Variants of a nanobody against the protein component of ribonuclease P

One lysine stands out at this site: it lies on a target helix, carries a positive charge, and was touched by two separate loops of the starting binder. The target is the bacterial ribonuclease P protein component, which helps the enzyme's RNA mature transfer RNA; the binder is a nanobody. All structures and binding outcomes here came from computation, and none was measured. Residues are numbered sequentially along each chain.

Target sequence: MLPKAKRLNLSKDFKFVASGVKINTHNFKVMYKFKGEEEPLVGVAISKQNFKKAVDRNRAKRLCFEVLKKIYPSLKRGLNLVIMPRAQILQGSTDDLSLELGKINDIHKTD
Starting binder, the first reference: DVQLVESGGGSVQAGGSLRLSCAASGRTLRRYIMAWFRQAPGKEREFVVAILPKIGITSYADSVKGRFTISVDNAKDTVYLQMNSLKPEDTAVYYCAAILSLSSRLRRPDYWGLGTQVTVSS

Here is the predicted structure of the unmutated complex.
Amino acid sequence: MLPKAKRLNLSKDFKFVASGVKINTHNFKVMYKFKGEEEPLVGVAISKQNFKKAVDRNRAKRLCFEVLKKIYPSLKRGLNLVIMPRAQILQGSTDDLSLELGKINDIHKTD
Amino acid sequence: DVQLVESGGGSVQAGGSLRLSCAASGRTLRRYIMAWFRQAPGKEREFVVAILPKIGITSYADSVKGRFTISVDNAKDTVYLQMNSLKPEDTAVYYCAAILSLSSRLRRPDYWGLGTQVTVSS
């Protein structure tokens, strides 16, 4: 699990991030916005409409943070990122989902 | 447009090793997820491994974990598949593939190579 210091406070920060860039991928809605040059901050927003059972919401959140942990070292400084999983991620693997988010060139280092 | 050329296939006895290469056109390789798939006679093409060379994240099929290793040579725009501890069930045509689009599924690549035959005998 990512340290709390690397996580967005969604109650405070969601509006800021949602005003930024929005990208749809196969398994995620992705929102991001840059602010300053600090370490990246990441968060997960779970839709009760997409995940009706609490156990599924908890699993989806855990899976999303495992994915975020895996890609975190490649994220650009100043990034504020929220991912919103679609229901089908429960059939996915951490590695495959990490590859999917890795394709979003604008959020990753290594130009 | 992406062009993918595989090489390094051949015949080997069970327990042996082979190294496959996939040469990709231009620097565009660094922006793609690169993958290997395989197709045994009479079976559907199946996923083997993928890598995003830009950030080094990999995904392996369970059947090859611990035996196969994917790597990249950025200077040569080439992806490698080191196959160790080969089994007869690894016999197949191996295809290099590339996934570019954000909407593309990992298991449905945008570009395919022509394939290279790997045969593992008992």

The lysine is target Lys103. In the starting model, binder Ile33 (CDR1) and Leu102 (CDR3) packed on it, and the backbones of Ser101 and Ser104 (CDR3) hydrogen-bonded to it. Nearby, binder Ile57 (CDR2) lay against target Leu99, while binder Arg107 (CDR3) formed a salt bridge with target Asp96.

1. The first variant carried Ile33→Thr + Ile57→Val. Ile33 packed on the target's Leu99 and Lys103; Ile57, in CDR2, covered Lys70, Ile71, Ser98 and Leu99. The variant scored below the reference, which was kept. Thr33 was left with only a slight contact to Lys103, and Val57 reached just Ser98 and Leu99. Reduced nonpolar cover is a plausible reason, though the two mutations cannot be separated.

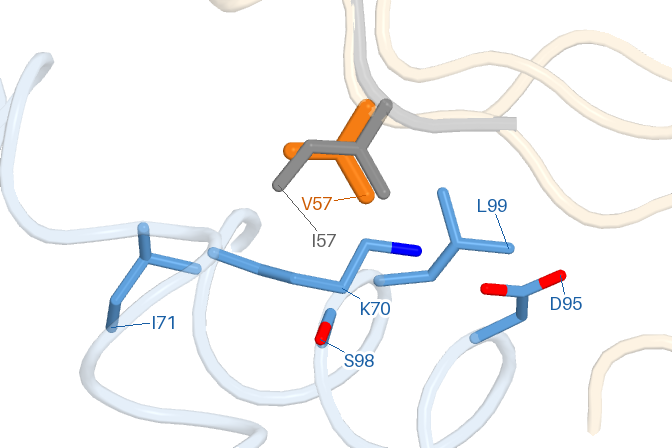
Close-up of Ile57→Val, with the old side chain in gray, the new one in orange and target residues Lys70, Ile71, Asp95, Ser98 and Leu99 in blue. In every panel, a dashed line is a polar contact in that particular model; the text follows the consensus of the predictions, so the two can differ.

2. Next came Ile57→Gly + Ile99→Leu + Leu102→Ile. Ile57 had the contacts just described, Ile99 (CDR3) sat near the target's Lys103, and Leu102 packed on Lys103 and Ile104. By the score this variant was far inferior, and the reference stood. The model did not settle on a reliable placement, so there were no new contacts to interpret. Glycine's missing side chain may have contributed, but the trial does not isolate it.

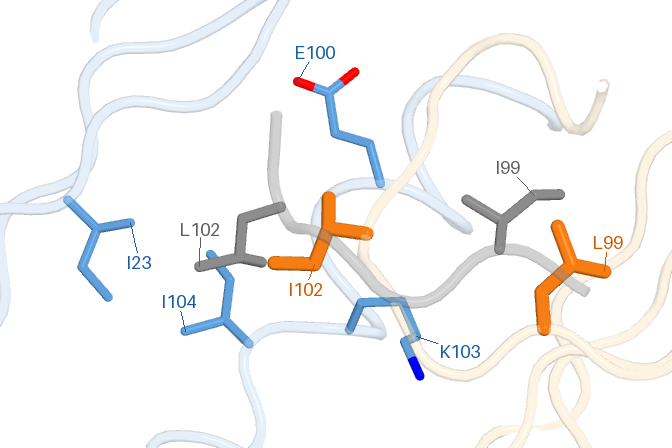
Close-up of Leu102→Ile and Ile99→Leu, with target residues Ile23, Glu100, Lys103 and Ile104.

3. This variant combined Lys54→Arg + Ile55→Leu + Ile99→Val. In CDR2, Lys54 hydrogen-bonded to the target's Asn105 and Ile55 packed on Ser74 and His108; Ile99 lay near Lys103. The variant came out ahead in the prediction and became the reference. Arg54 kept the Asn105 bond, added one to the backbone of Gly102, and packed on Asn105 and His108. Leu55 also reached Gly102, while Val99 changed little. Arginine's greater capacity for hydrogen bonding may have helped, but credit belongs to the trio.

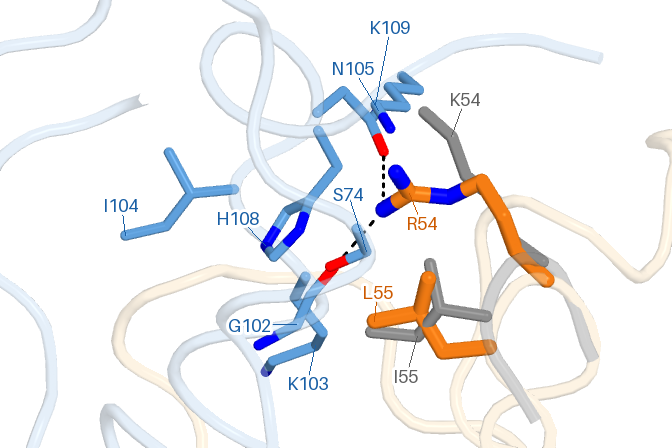
Close-up of Lys54→Arg and Ile55→Leu, with target residues Ser74, Gly102, Lys103, Ile104, Asn105, His108 and Lys109.

4. Thr58→Asn + Ser59→Gly altered the end of CDR2. Thr58 was close to the target's Asp95; Ser59 packed on Asp95 and hydrogen-bonded to Asp96. The pair was predicted to be very harmful and was dropped. The backbone of Asn58 gained a hydrogen bond to Lys70, and binder Arg30 a salt bridge with Asp111, yet Gly59 had no bond to Asp96. Glycine lacks serine's hydroxyl, which may explain part of the fall.

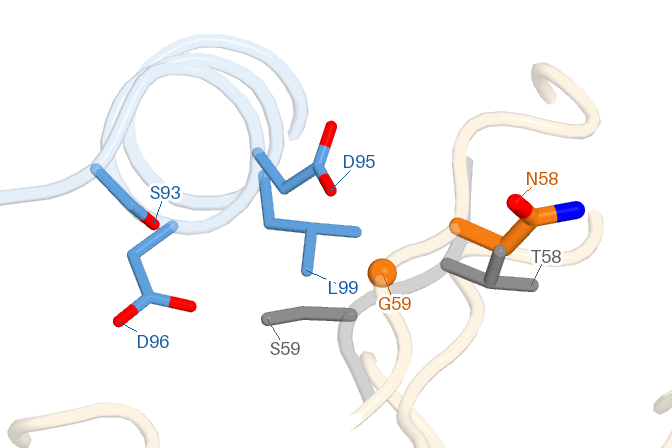
Close-up of Ser59→Gly and Thr58→Asn, with target residues Ser93, Asp95, Asp96 and Leu99.

5. Here the mutations were Ser59→Asn + Ser103→Tyr. Ser59 had its contacts with the target's Asp95 and Asp96, and Ser103 (CDR3) sat close to His26. The variant scored far below the reference, which remained in place. Asn59 nevertheless preserved both aspartate contacts, and Tyr103 packed on Asn24 and Thr25 and hydrogen-bonded to the backbone of Asn24. These contacts do not explain the result.

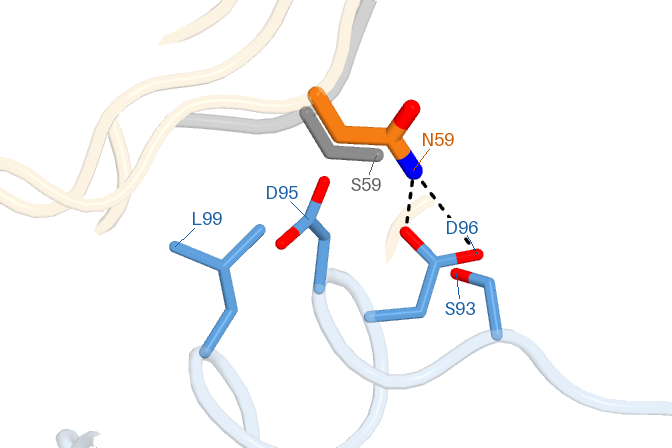
Close-up of Ser59→Asn, with target residues Ser93, Asp95, Asp96 and Leu99.

6. A single mutation followed, Ser104→His. Ser104, in CDR3, made slight contacts with the target's His26 and Lys103. The variant was inferior by the score, and the reference was retained. His104 stayed near His26 but no longer touched Lys103, a change too small to account clearly for the outcome.

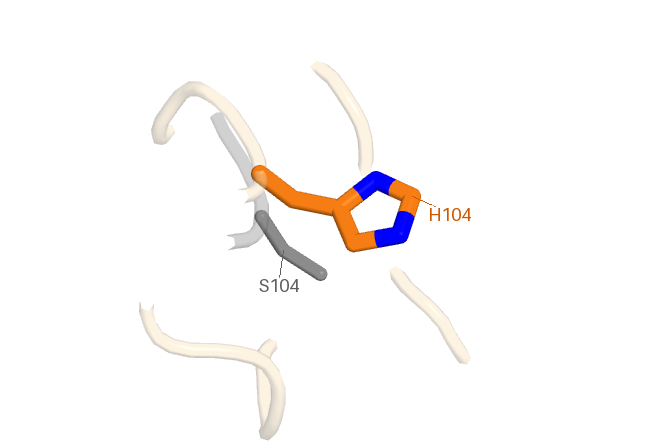
Close-up of Ser104→His, with no target residue close enough to be drawn.

7. Ile57→Met + Ser104→His was tried on the same reference. Ile57 now packed on the target's Ser98 and Leu99, and Ser104 was placed as before. This variant was predicted to be helpful and became the reference, bringing His104 with it. Met57 packed on Ile71 and Ser98, and Arg54 gained a hydrogen bond to the backbone of Asn105. Since Ser104→His alone had scored lower, the gain points to Met57 in this pairing, perhaps through its longer nonpolar side chain.

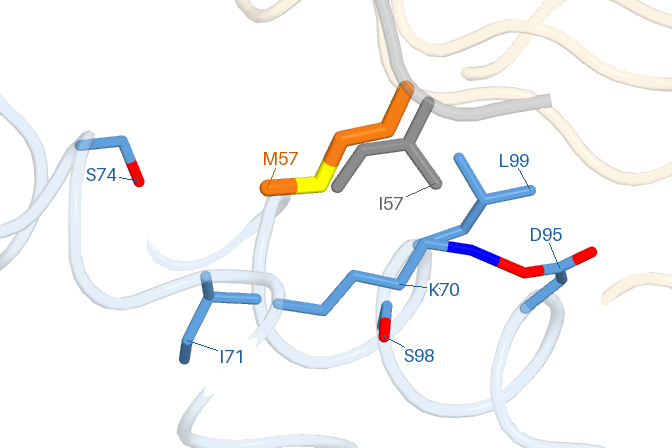
Close-up of Ile57→Met, with target residues Lys70, Ile71, Ser74, Asp95, Ser98 and Leu99.

8. The variant Arg31→Trp + Ile33→Val + Leu55→Met touched two loops. The backbone of Arg31 (CDR1) hydrogen-bonded to the target's Lys103, Ile33 packed on Leu99 and Lys103, and Leu55 on Ser74, Gly102 and His108. It came out behind in the prediction and was not carried forward. Trp31 packed on Asn105, Val33 lost Leu99, and Met55 exchanged Gly102 for Ile71. Valine's smaller size may account for the lost Leu99 contact, but no mutation can be singled out for the score.

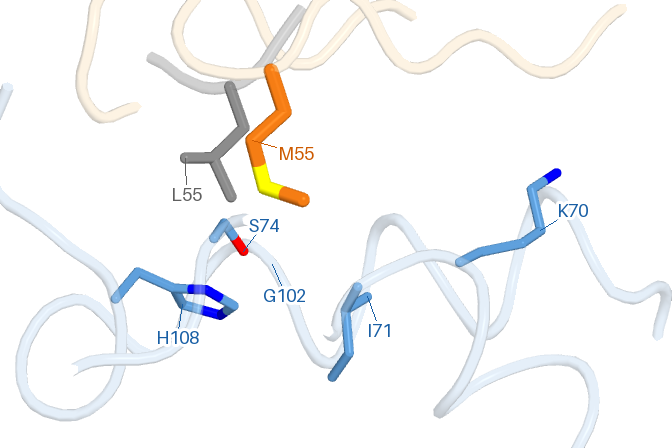
Close-up of Leu55→Met, with target residues Lys70, Ile71, Ser74, Gly102 and His108.

9. Leu52→Phe + Ser59→Gly + Ser103→Asp came next. Leu52 (CDR2) packed on the target's Gly102, Ser59 engaged Asp95 and Asp96, and Ser103 lay near His26. The score fell far below the reference, which was unchanged. No dependable arrangement emerged, leaving the new contacts unknown. Loss of the serine hydroxyl at 59 is one possible factor among three.

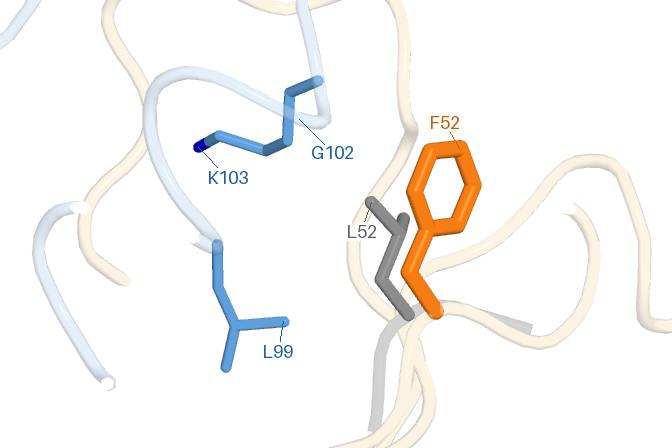
Close-up of Leu52→Phe, with target residues Leu99, Gly102 and Lys103.

10. This variant joined Arg54→Leu + Ser101→Gly + Leu106→Thr. The Arg54 side chain hydrogen-bonded to Asn105 and to the target backbone at Asn105, His108 and Lys109; Ser101 was near Lys103, and Leu106 (CDR3) packed on Asp96 and Leu99. The combination was predicted to be harmful, so the reference held. Leu54 made only slight contacts, whereas Thr106 kept its packing and gained a hydrogen bond to the backbone of Asp96. Leucine's side chain cannot hydrogen-bond, a likely part of the loss.

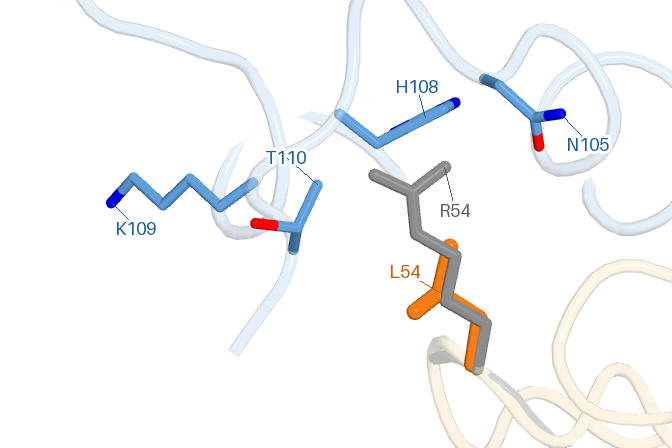
Close-up of Arg54→Leu, with target residues Asn105, His108, Lys109 and Thr110.

11. Leu100→Asp + Ser101→Asn changed neighbors in CDR3. The backbone of Leu100 hydrogen-bonded to the target's Lys103, which Ser101 also approached. The variant was superior by the score and became the reference. Asp100 kept the backbone bond and added a salt bridge with Lys103, while Asn101 had no lasting target contact. Pairing opposite charges is the likely benefit, although the mutations were not tested apart.

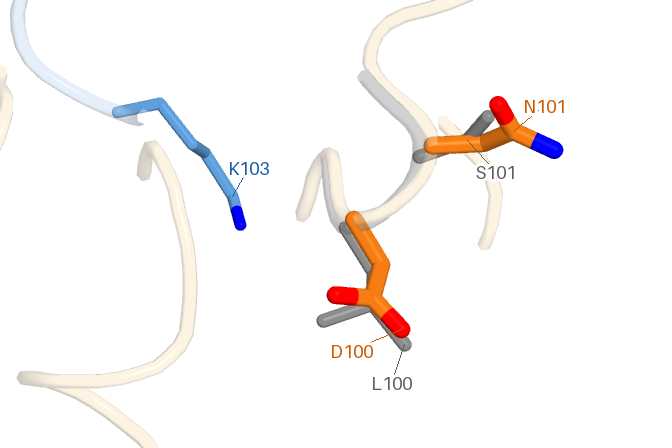
Close-up of Leu100→Asp and Ser101→Asn, with target residue Lys103.

12. Three nonpolar exchanges followed: Leu55→Val + Met57→Ile + Val99→Ile. Leu55 packed on the target's Ser74, Gly102 and His108, Met57 on Ile71 and Ser98, and Val99 sat near Lys103. The result was far behind the reference, which stayed. Val55 retained only His108; Ile57 added Leu99, but unchanged Ile33 lost its packing on Leu99 and Lys103. Valine's shorter side chain may have cost cover at 55, with the other changes also in play.

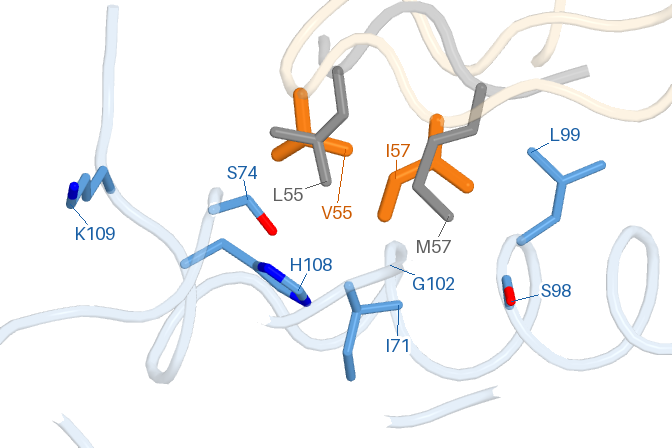
Close-up of Met57→Ile and Leu55→Val, with target residues Ile71, Ser74, Ser98, Leu99, Gly102, His108 and Lys109.

13. Leu55→Val returned, now with His104→Ile. Leu55 had the same three target neighbors, and His104 lay near the target's His26. Again the variant scored far lower, and the reference was kept. Val55 held Ser74 and His108 but not Gly102; Ile104 moved close to Leu99, and Leu102 lost its backbone hydrogen bond with His26. Valine's smaller size again fits, without proof that it was decisive.

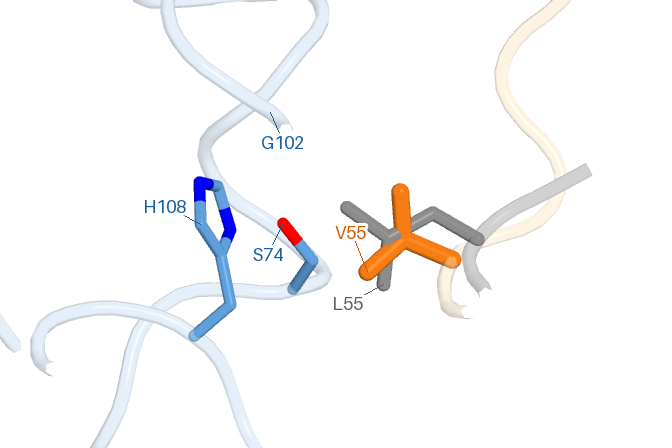
Close-up of Leu55→Val, with target residues Ser74, Gly102 and His108.

14. Arg30→Phe + Arg54→Asp + Val99→Ile removed two positive charges. Arg30 (CDR1) formed a salt bridge with the target's Asp111, Arg54 held its hydrogen bonds around Asn105, and Val99 was near Lys103. The variant was predicted to be severely harmful and was set aside. Phe30 came only near Asn105, and Asp54 ended up near Asp111. Two negative charges in proximity would be unfavorable, a probable contributor alongside the lost arginine contacts.

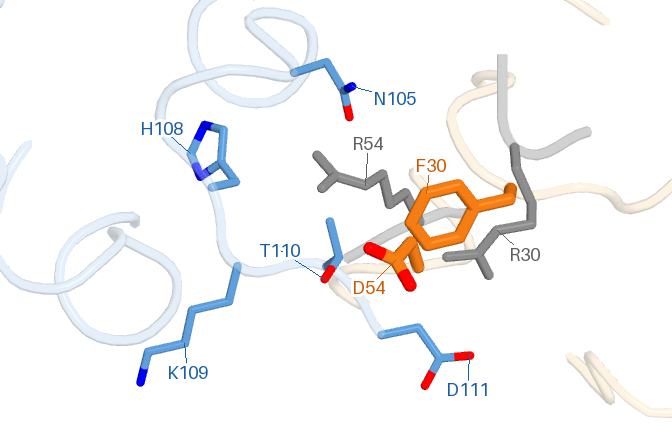
Close-up of Arg54→Asp and Arg30→Phe, with target residues Asn105, His108, Lys109, Thr110 and Asp111.

15. Met57→Trp was made alone. Met57 packed on the target's Ile71 and Ser98. The variant scored above the reference and replaced it. Trp57 packed on Ile71, Ser74, Ser98, Gly102 and His108, though Leu55 gave up Ser74. The larger aromatic surface probably accounts for the wider cover.

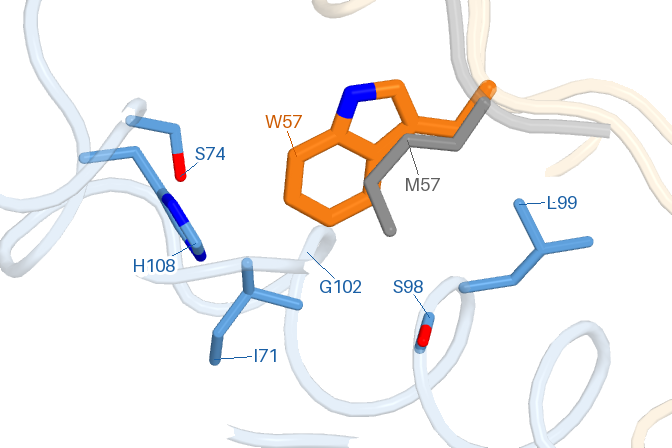
Close-up of Met57→Trp, with target residues Ile71, Ser74, Ser98, Leu99, Gly102 and His108.

16. The last variant was Trp57→Ile + His104→Ser. Trp57 had the five target contacts just listed, and His104 lay near His26. By the score it was far inferior, so the reference was unchanged. Ile57 touched only Ser98 and Leu99; Ser104 packed on His26, but Leu102 lost its contacts with Thr25 and His26. Isoleucine's smaller surface is a reasonable explanation, with the change at 104 unresolved.

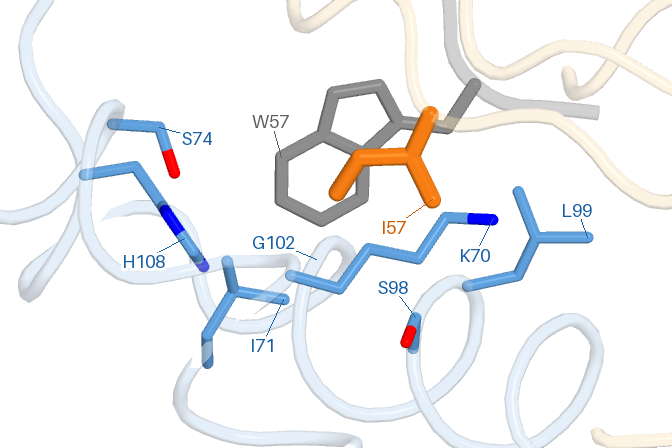
Close-up of Trp57→Ile, with target residues Lys70, Ile71, Ser74, Ser98, Leu99, Gly102 and His108.

The best design overall was therefore the variant from paragraph 15, predicted to be far better than the starting binder.

Final binder sequence: DVQLVESGGGSVQAGGSLRLSCAASGRTLRRYIMAWFRQAPGKEREFVVAILPRLGWTSYADSVKGRFTISVDNAKDTVYLQMNSLKPEDTAVYYCAAVDNLSHRLRRPDYWGLGTQVTVSS

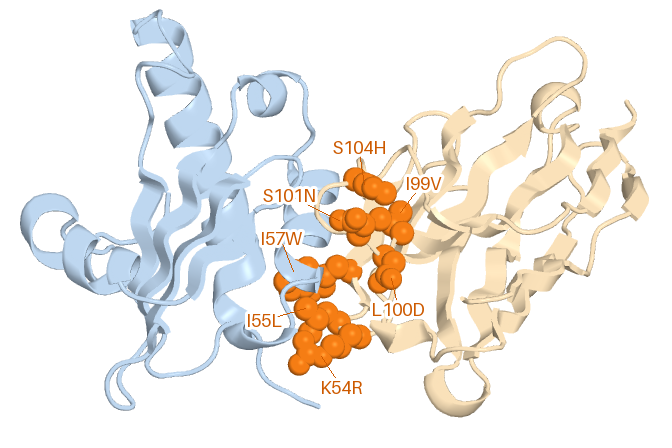
The whole final complex, with the target in pale blue, the binder in pale orange and the side chains that differ from the start as orange spheres.

What this target wants, as far as the predictions favor anything, is a broad nonpolar side chain at binder position 57, set against target Ile71, Ser74, Ser98, Gly102 and His108. Tryptophan has the clearest support; the variants with valine, glycine or a return to isoleucine all scored lower, though always with other mutations. Leucine is favored at 55 and isoleucine at 33, where the tested replacements appeared only in losing combinations. Position 54 favors arginine, which can hydrogen-bond around Asn105; leucine and aspartate there came with losses. Aspartate at 100 suits the positive Lys103, although it arrived with Asn101. Ser59 is best kept for Asp95 and Asp96: glycine twice accompanied large losses, and so did asparagine, despite its preserved contacts. Arg30 and Arg107 match the acidic Asp111 and Asp96, but 107 was never varied and 30 never alone. Position 104 remains uncertain, since histidine scored lower by itself yet was carried forward with Met57. The things to avoid are lost nonpolar cover at 57 and negative charge at 54 near Asp111.